Supplementary note: residue swaps in a minibinder against a pentatricopeptide repeat-containing protein from Fagus sylvatica

The surface covered by the binder is a helical face of a pentatricopeptide repeat-containing protein from Fagus sylvatica, a stretch that may be one domain of the full protein. It combines a greasy groove with a charged rim, so a binder has to satisfy both. The binder is a small helical protein of 81 residues. All structures and binding effects described here were computed, not measured, and would need laboratory experiments to confirm them.

Target sequence: MIDSGCYPDLFVCDVYVKTSLLCLYANCGYLGHAHKVFDEIPEKNVVSWTAIISGYIGVGQYREAIDMFRMLVEMGLRPDGFTIVRVLFACTQLGD

Starting binder sequence: SEEEEEEEEEEELIELAIEVIELAIDYLKKYGGEYSPELKKVIKKFYEAFESYSSSSRKEIRKKAKKGLKLLEELEEELEN

Co-folded model of the target and the binder:
């Protein structure tokens, strides 16, 4: 009866829903809520890291974005090119 | 002292920038990338910052600034190929 990508696995549905909510909050600039949702995602991926990093950059919280990027690298995850460019931008803003 | 704390923060920011540029170079070597207008502006800002730090009174900052400038040349070479 349920015909969505969420039904086959409750874990996958939870990750998908929380990642979507994270993106919504981050795009709207509600970084406190975005970060709380991010912390609740049980298996973070490039999409979730990109969303929270971009969210912090979007509101001018460059130190926080770089801190999140540092954690991403420490976890052994591979940032994509878009994330790298955005973090480079954040570094230039802190230097100013 | 407070002076030493401020200088350590400056060194940490330069080191962080170097680390991110090194990651960018490694990415471009593996996957290639576009030399977008946004990236050109960022690279120009890095050149300005590292050139400014090359004149710092502190030897460690000058050394890191020179490393940063060399890395930026390498980054641009990867983007032009």
């Amino acid at each position: 009866m349920i015909d969505s990508g969420c039904y086959p696995d409750l874990f996958v549905c939870d990750v998908y829903v929380k990642t979507s909510l994270l993106c919504l909050y981050a795009n709207c600039g509600y970084l406190g809520h975005a970060h709380k949702v991010f912390d609740e995602i049980p298996e973070k991926n490039v999409v979730s890291w990109t969303a929270i990093i971009s969210g912090y950059i979007g509101v001018g919280q460059y130190r926080e974005a770089i801190d999140m990027f540092r954690m991403l690298v420490e976890m052994g995850l591979r940032p994509d090119g878009f994330t790298i460019v955005r973090v480079l931008f954040a570094c230039t803003q802190l230097g100013d | 002292s407070e002076e030493e704390e401020e200088e350590e923060e400056e060194e940490e920011l330069i080191e962080l920038a170097i680390e991110v540029i090194e990651l960018a170079i490694d990415y471009l070597k593996k996957y290639g990338g576009e030399y977008s207008p946004e990236l050109k502006k960022v690279i120009k800002k890095f050149y300005e910052a590292f050139e400014s730090y090359s004149s710092s009174s502190r030897k460690e900052i000058r050394k890191k600034a020179k490393k940063g400038l060399k890395l930026l040349e390498e980054l641009e070479e990867e983007l032009e190929n």

On the target, the groove is lined by F69, V73, I84, V85, L88, F89 and C91, with T92 and L94 towards one end. Arginines R63, R70 and R78 supply positive charge around it, and the loop from L77 to D80 closes the other end. The starting binder met this surface with its first two helices. From helix 1, L16, V20 and L23 lay against the target's I66, R70, F69, V73, V87, L88 and C91, while Y27 and Y31 reached G81 and R78. From helix 2, L39, V42 and F46 covered V85, L88, F89, C91 and T92, and K45 formed a salt bridge with D96. Each candidate below was compared with the current lead, which at the outset was this starting design.

The first candidate carried L23Y, in the middle of binder helix 1. The leucine had rested against F69 and V73 of the target. Predicted affinity increased, and the candidate became the current lead. In the model, Y23 kept both of those contacts and added P79 and I84, while the neighbouring binder residue Y27 also came to touch R78. The larger aromatic side chain probably covered more of the apolar surface than leucine could.

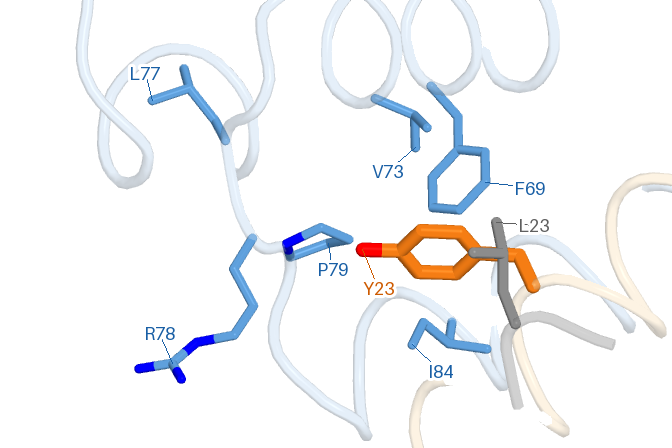
Close-up of L23Y, with the old side chain in gray, the new one in orange and target residues F69, V73, L77, R78, P79 and I84 in blue. Only one of the repeated predictions is pictured each time, with dashes for its possible hydrogen bonds; the discussion ignores those that don't recur across predictions.

Next came E19S, also on binder helix 1. In the lead, E19 formed a salt bridge with the target's R70. Predicted binding was reduced, and the lead stayed as it was. The serine made no lasting contact with the target. Serine is short and uncharged, so the likely cause was the loss of the charge pairing with R70.

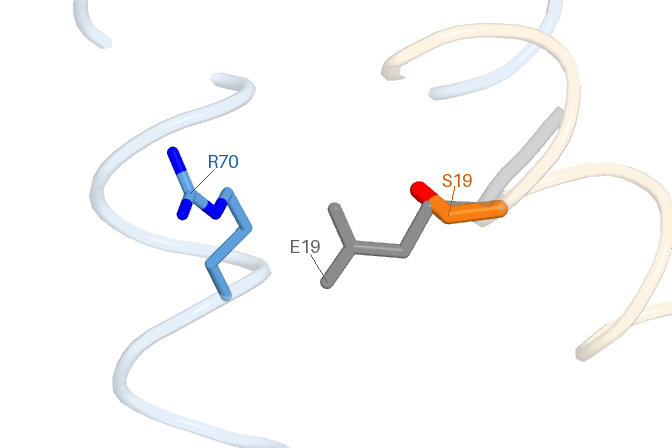
Close-up of E19S, with target residue R70 drawn.

A further candidate combined two swaps on helix 1, E12D + Y27V. Binder residue E12 had been paired in a salt bridge with R63, and Y27 had touched R78, G81 and I84 while its side chain hydrogen-bonded to the backbone of G81. The pair was expected to be a much weaker binder, and it was not carried forward. The model gave no trustworthy placement for the altered complex, so there are no new contacts to read. Valine has neither the aromatic ring nor the hydroxyl of tyrosine, which may have mattered, but the two swaps were made together and their effects cannot be separated.

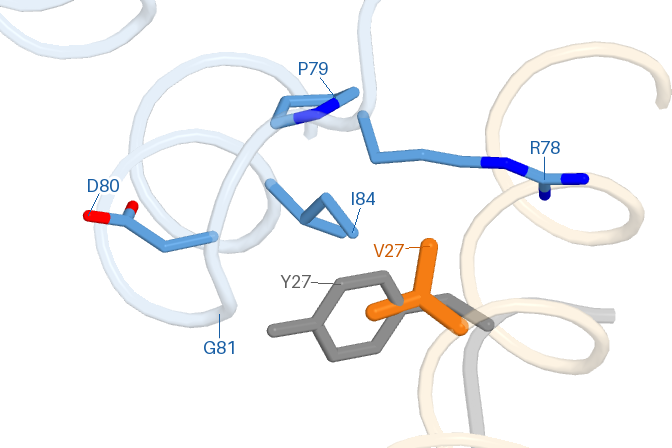
Close-up of Y27V, with target residues R78, P79, D80, G81 and I84 drawn.

L16K placed a positive charge on binder helix 1, where the leucine had lain along the side chains of the target's R63 and R70. By the score this candidate was far inferior to the current lead, which was kept. Again the model did not settle on a dependable pose. A plausible reason is repulsion, since lysine carries the same charge as both arginines.

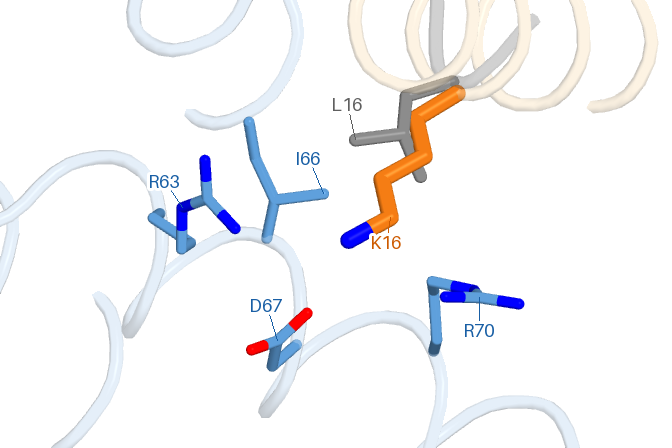
Close-up of L16K, with target residues R63, I66, D67 and R70 drawn.

The same position was then given a large aromatic residue, L16W, in place of the leucine that touched R63 and R70. The predicted loss of affinity was again large, and the lead was retained. No reliable arrangement of the complex emerged, so the contacts cannot explain the result. Tryptophan is much bulkier than leucine, and one possibility is that it was too big for the space available.

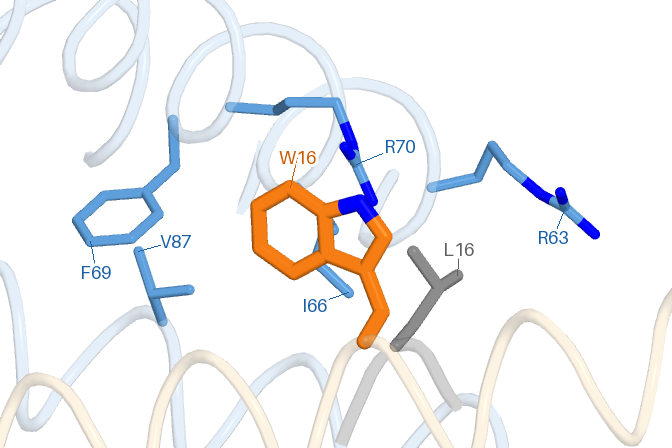
Close-up of L16W, with target residues R63, I66, F69, R70 and V87 drawn.

Another double candidate, L13Q + Y31L, altered both ends of the binding stretch of helix 1. In the lead, binder residue L13 touched L94 at one end of the groove, and Y31 lay against R78 at the other. Predicted binding was reduced, and neither swap was kept. The modelled pose was too uncertain to show what Q13 or L31 touched. The pair lost an apolar side chain at one site and an aromatic one at the other, but the result does not say which loss counted.

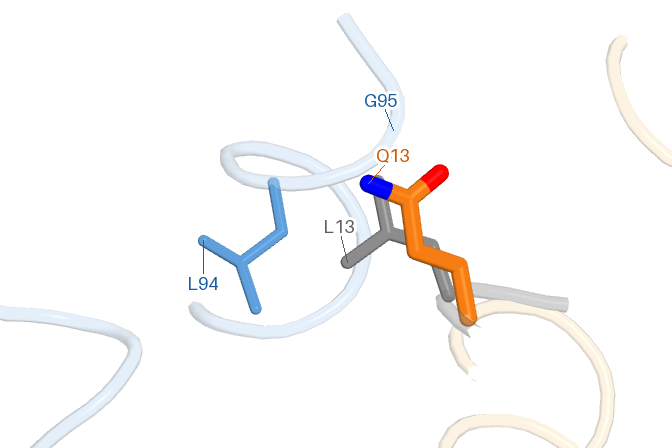
Close-up of L13Q, with target residues L94 and G95 drawn.

I21F enlarged a helix 1 residue at the edge of the interface, where the isoleucine had made only a marginal contact with the target's L88. The candidate was expected to be a weaker binder, and the lead was unchanged. F21 did lie firmly against L88, and binder residue K45 regained a salt bridge with D96. Elsewhere, however, V20 lost C91, Y23 lost F69 and Y27 lost R78. The larger ring seems to have gained its own contact at the expense of its neighbours.

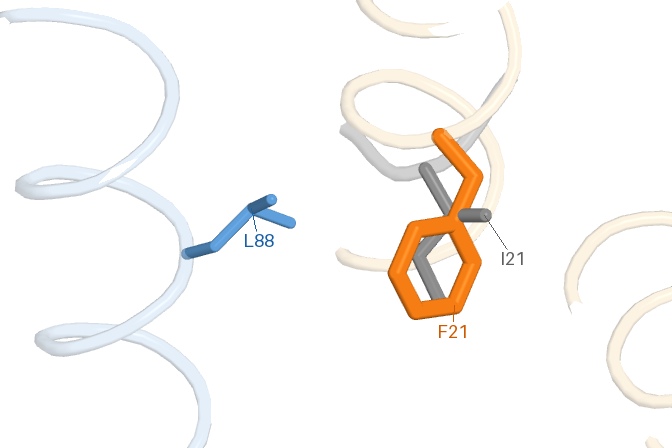
Close-up of I21F, with target residue L88 drawn.

Attention moved to helix 2 with V42I, where the valine had packed against L88 and F89 of the target. This candidate was superior by the score and became the current lead, now carrying Y23 and I42. I42 touched the same target residues as before, and binder residue E38 came into contact with V85. Isoleucine is slightly larger than valine and equally apolar, so a somewhat fuller fit is a reasonable inference.

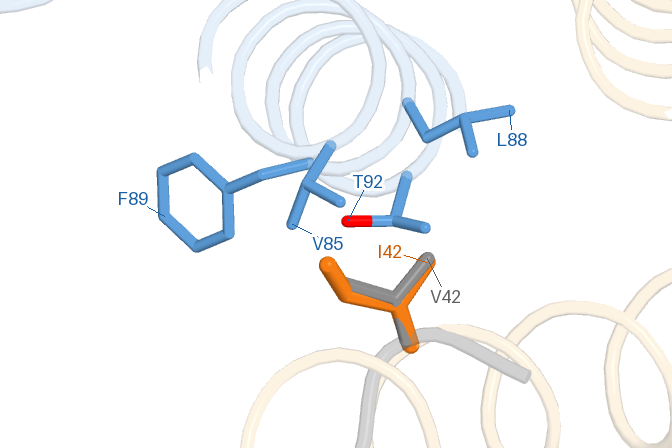
Close-up of V42I, with target residues V85, L88, F89 and T92 drawn.

L16K was tried again, this time on the new lead, where the leucine touched R63, I66 and R70. Its predicted affinity decreased sharply once more, and the lead stood. Here the pose could be read: K16 sat near the like-charged R63 and R70, still touched I66, and formed a salt bridge with the target's D67. That new pairing evidently did not make up for the swap, and repulsion from the two arginines remains the likely reason.

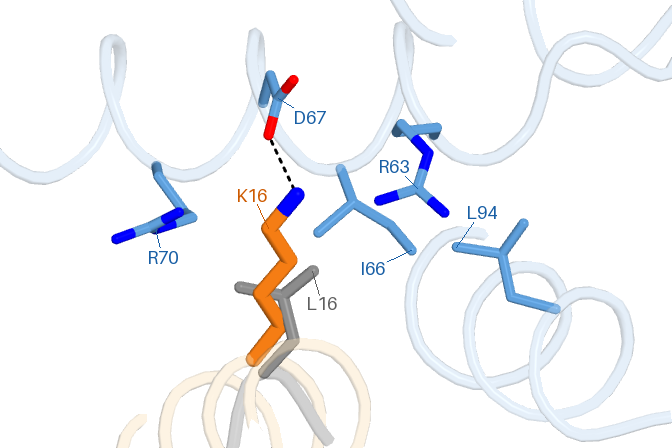
Close-up of L16K on the later lead, with target residues R63, I66, D67, R70 and L94 drawn.

Y31A trimmed a tyrosine on helix 1 almost to the backbone. In the lead, Y31 lay against R78 of the target and hydrogen-bonded to it. Without it, predicted binding was reduced, and the swap was dropped. A31 kept no lasting contact with the target, and binder residue E38 also lost its contact with V85. Alanine is too small and too plain to replace either the packing or the hydrogen bond, which probably accounts for the drop.

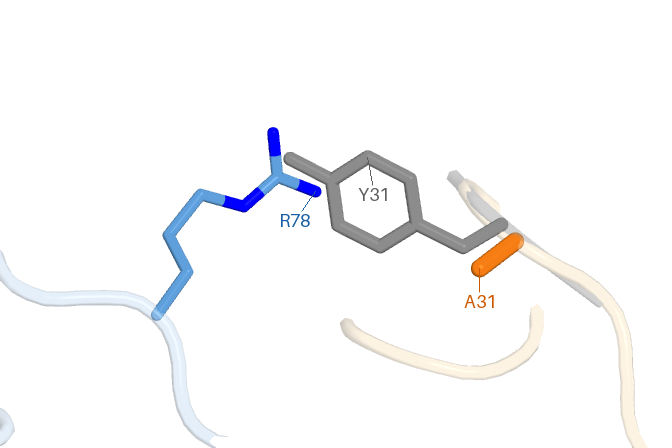
Close-up of Y31A, with target residue R78 drawn.

V20F tested a bigger side chain at the centre of helix 1. The valine there was surrounded by the target's F69, V87, L88 and C91. The candidate was predicted to bind far more weakly than the lead, which was kept. No confident placement was obtained, so the new contacts are unknown. Phenylalanine is as apolar as valine but considerably larger, which makes crowding the likelier explanation.

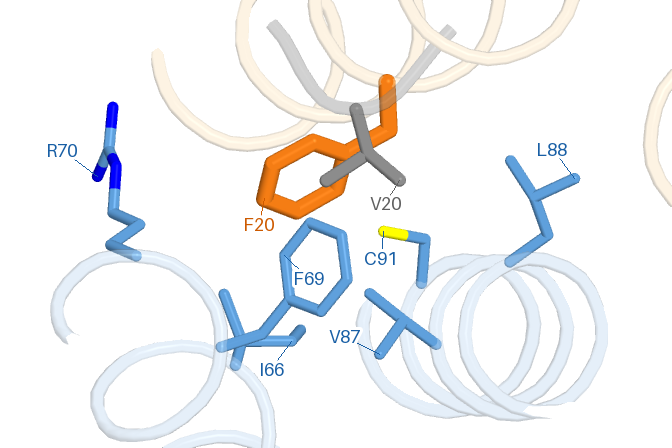
Close-up of V20F, with target residues I66, F69, R70, V87, L88 and C91 drawn.

Two helix 1 swaps were then joined in L13S + Y27F. Binder residue L13 had touched L94, while Y27 had touched R78, D80, G81 and I84 and hydrogen-bonded through its side chain to the backbone of G81. The pair was expected to be a stronger binder, and both swaps were carried into the current lead. S13 still touched L94, and F27 kept R78, G81 and I84 but lost D80 and the hydrogen bond. Contacts by Y31 and E38 also thinned. The lost contacts do not explain the gain. Phenylalanine did keep the aromatic ring, but the credit cannot be divided between the two swaps.

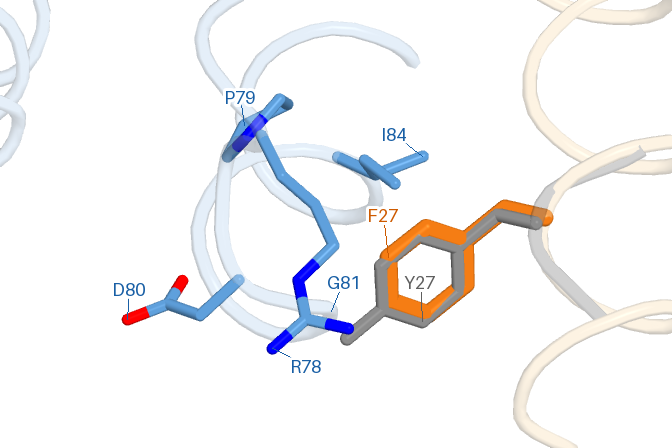
Close-up of Y27F, with target residues R78, P79, D80, G81 and I84 drawn.

E51R reversed a charge near the end of binder helix 2, at a residue that had no lasting contact with the target. Predicted binding was essentially unchanged, and the lead was kept. R51 made no steady contact either, although E38 regained V85. With the side chain away from the interface, a neutral result is unsurprising.

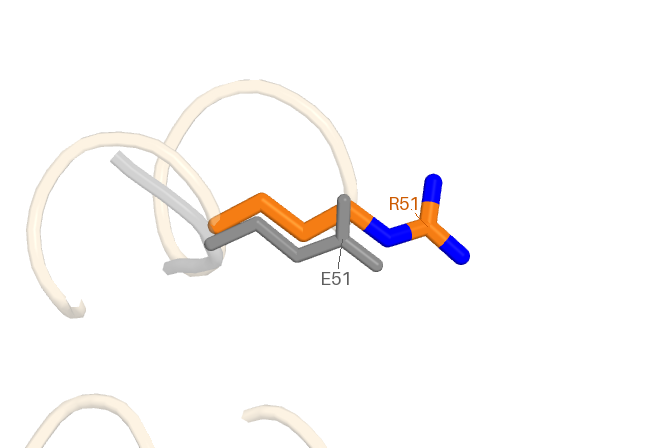
Close-up of E51R, where no target residue is close enough to be drawn.

A49I enlarged another helix 2 residue, an alanine that likewise had no steady contact with the target. Predicted affinity increased, and the candidate became the current lead. I49 now packed against the target's T92. The likely benefit is the extra apolar surface that isoleucine offers where alanine was too short to reach.

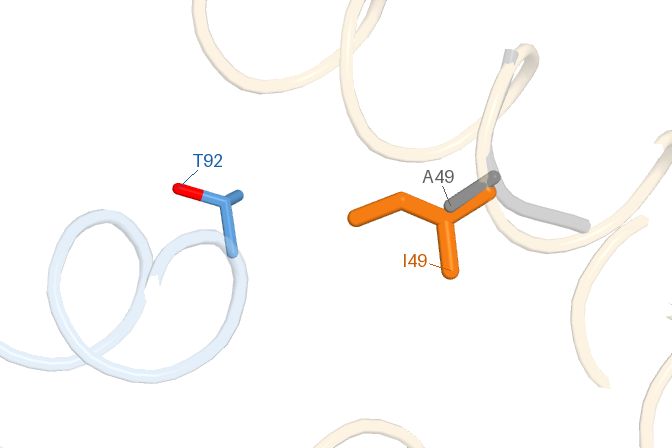
Close-up of A49I, with target residue T92 drawn.

E19S was then repeated on this lead, in which E19 both packed against R70 of the target and formed a salt bridge with it. This time the candidate scored about level with the lead, which was not replaced. S19 again had no lasting contact. The same loss had counted against the swap earlier, so the value of this charge pair appears to depend on the rest of the design; the contacts do not show why.

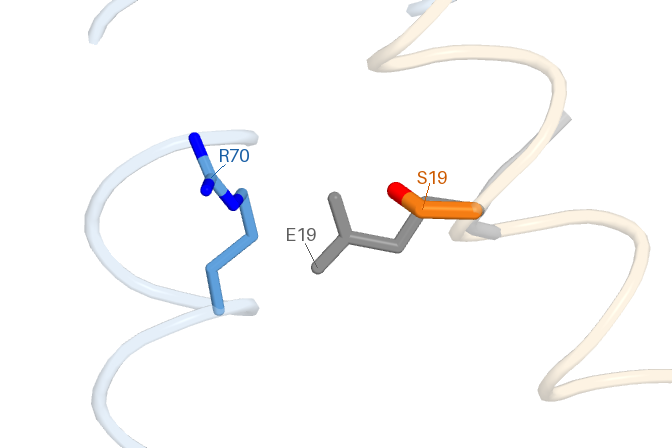
Close-up of E19S on the later lead, with target residue R70 drawn.

I42V returned a helix 2 position to its original residue. In the lead, I42 touched V85, L88 and F89. No real change in predicted binding followed, and isoleucine was retained. V42 kept L88 and F89 but not V85. Both side chains are apolar and close in size, so either may serve here, and the earlier advantage of isoleucine did not show up in this background.

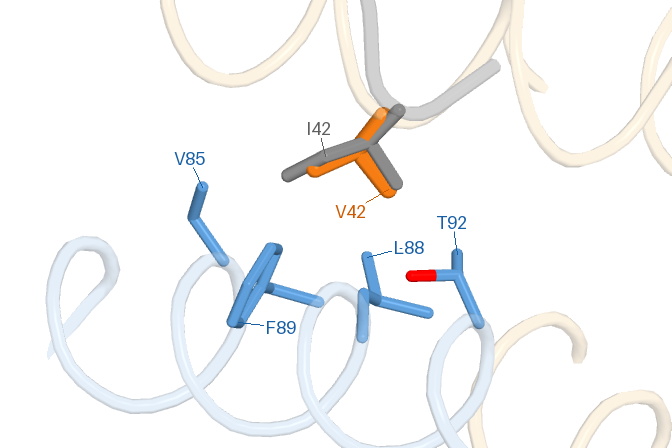
Close-up of I42V, with target residues V85, L88, F89 and T92 drawn.

F46Y added a hydroxyl to an aromatic residue of helix 2 that had packed against the target's L88, C91 and T92. The candidate was inferior by the score, and the lead stayed. Y46 preserved all of those contacts and even gained a side-chain hydrogen bond to the backbone of L88, so the contacts alone do not account for the loss. A cost for placing a polar group in an apolar setting is possible.

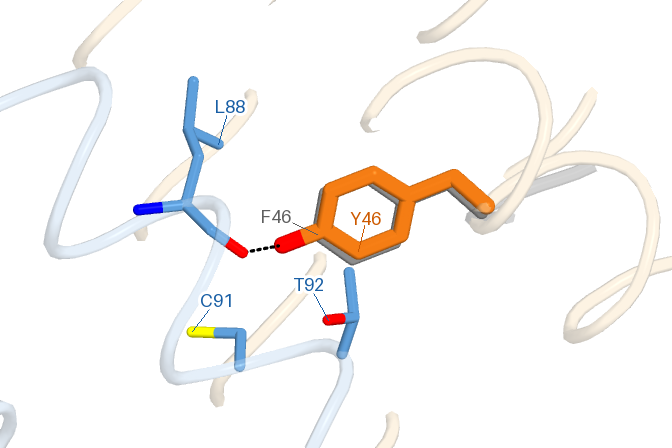
Close-up of F46Y, with target residues L88, C91 and T92 drawn.

The overall best design was therefore the lead that carried L23Y, V42I, L13S, Y27F and A49I. It was predicted to bind far better than the starting design, and its modelled interface was confident.

Final binder sequence: SEEEEEEEEEEESIELAIEVIEYAIDFLKKYGGEYSPELKKIIKKFYEIFESYSSSSRKEIRKKAKKGLKLLEELEEELEN

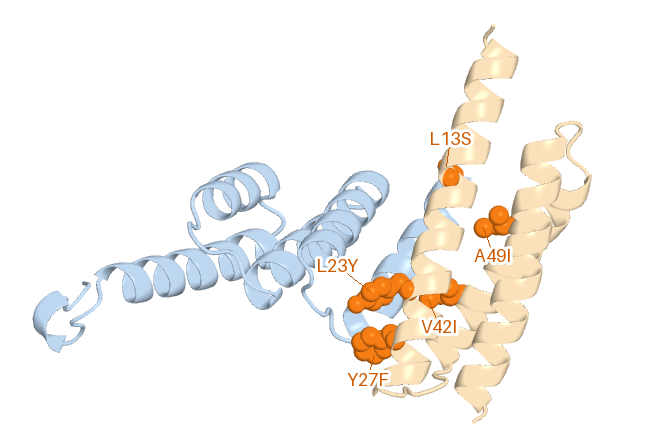
The whole final complex, with the target in pale blue, the binder in pale orange and the side chains that differ from the start shown as orange spheres.

Taken together, the predictions favor a binder that fills the target's groove with apolar side chains of the right size and respects its positive rim. On helix 1, position 16 is best left as leucine beside R63, I66 and R70: lysine was strongly disfavored on two leads, and tryptophan fared no better. Position 20 favors valine over phenylalanine against F69, V87, L88 and C91. Position 23 favors tyrosine, which spans F69, V73, P79 and I84. Position 27 seems to suit an aromatic residue near R78, G81 and I84, with phenylalanine acceptable in place of tyrosine, though every swap there was made alongside another. Tyrosine at 31 is favored against R78, since alanine alone was worse. At position 13, serine was tolerated within an improved pair, so leucine against L94 is not essential.

On helix 2, position 42 accepts either isoleucine or valine against L88 and F89, with isoleucine ahead in one of two comparisons. Position 46 favors phenylalanine over tyrosine beside L88, C91 and T92, and position 49 gains from an isoleucine that reaches T92. For the rim, glutamate at 19 can pair with R70, but its worth varied with the background. Glutamate at 12 pairs with R63, though its importance was never tested alone. The main things to avoid are positive charge facing R63 and R70, oversized side chains at positions 16 and 20, and new bulk, as at position 21, that disturbs neighbouring contacts.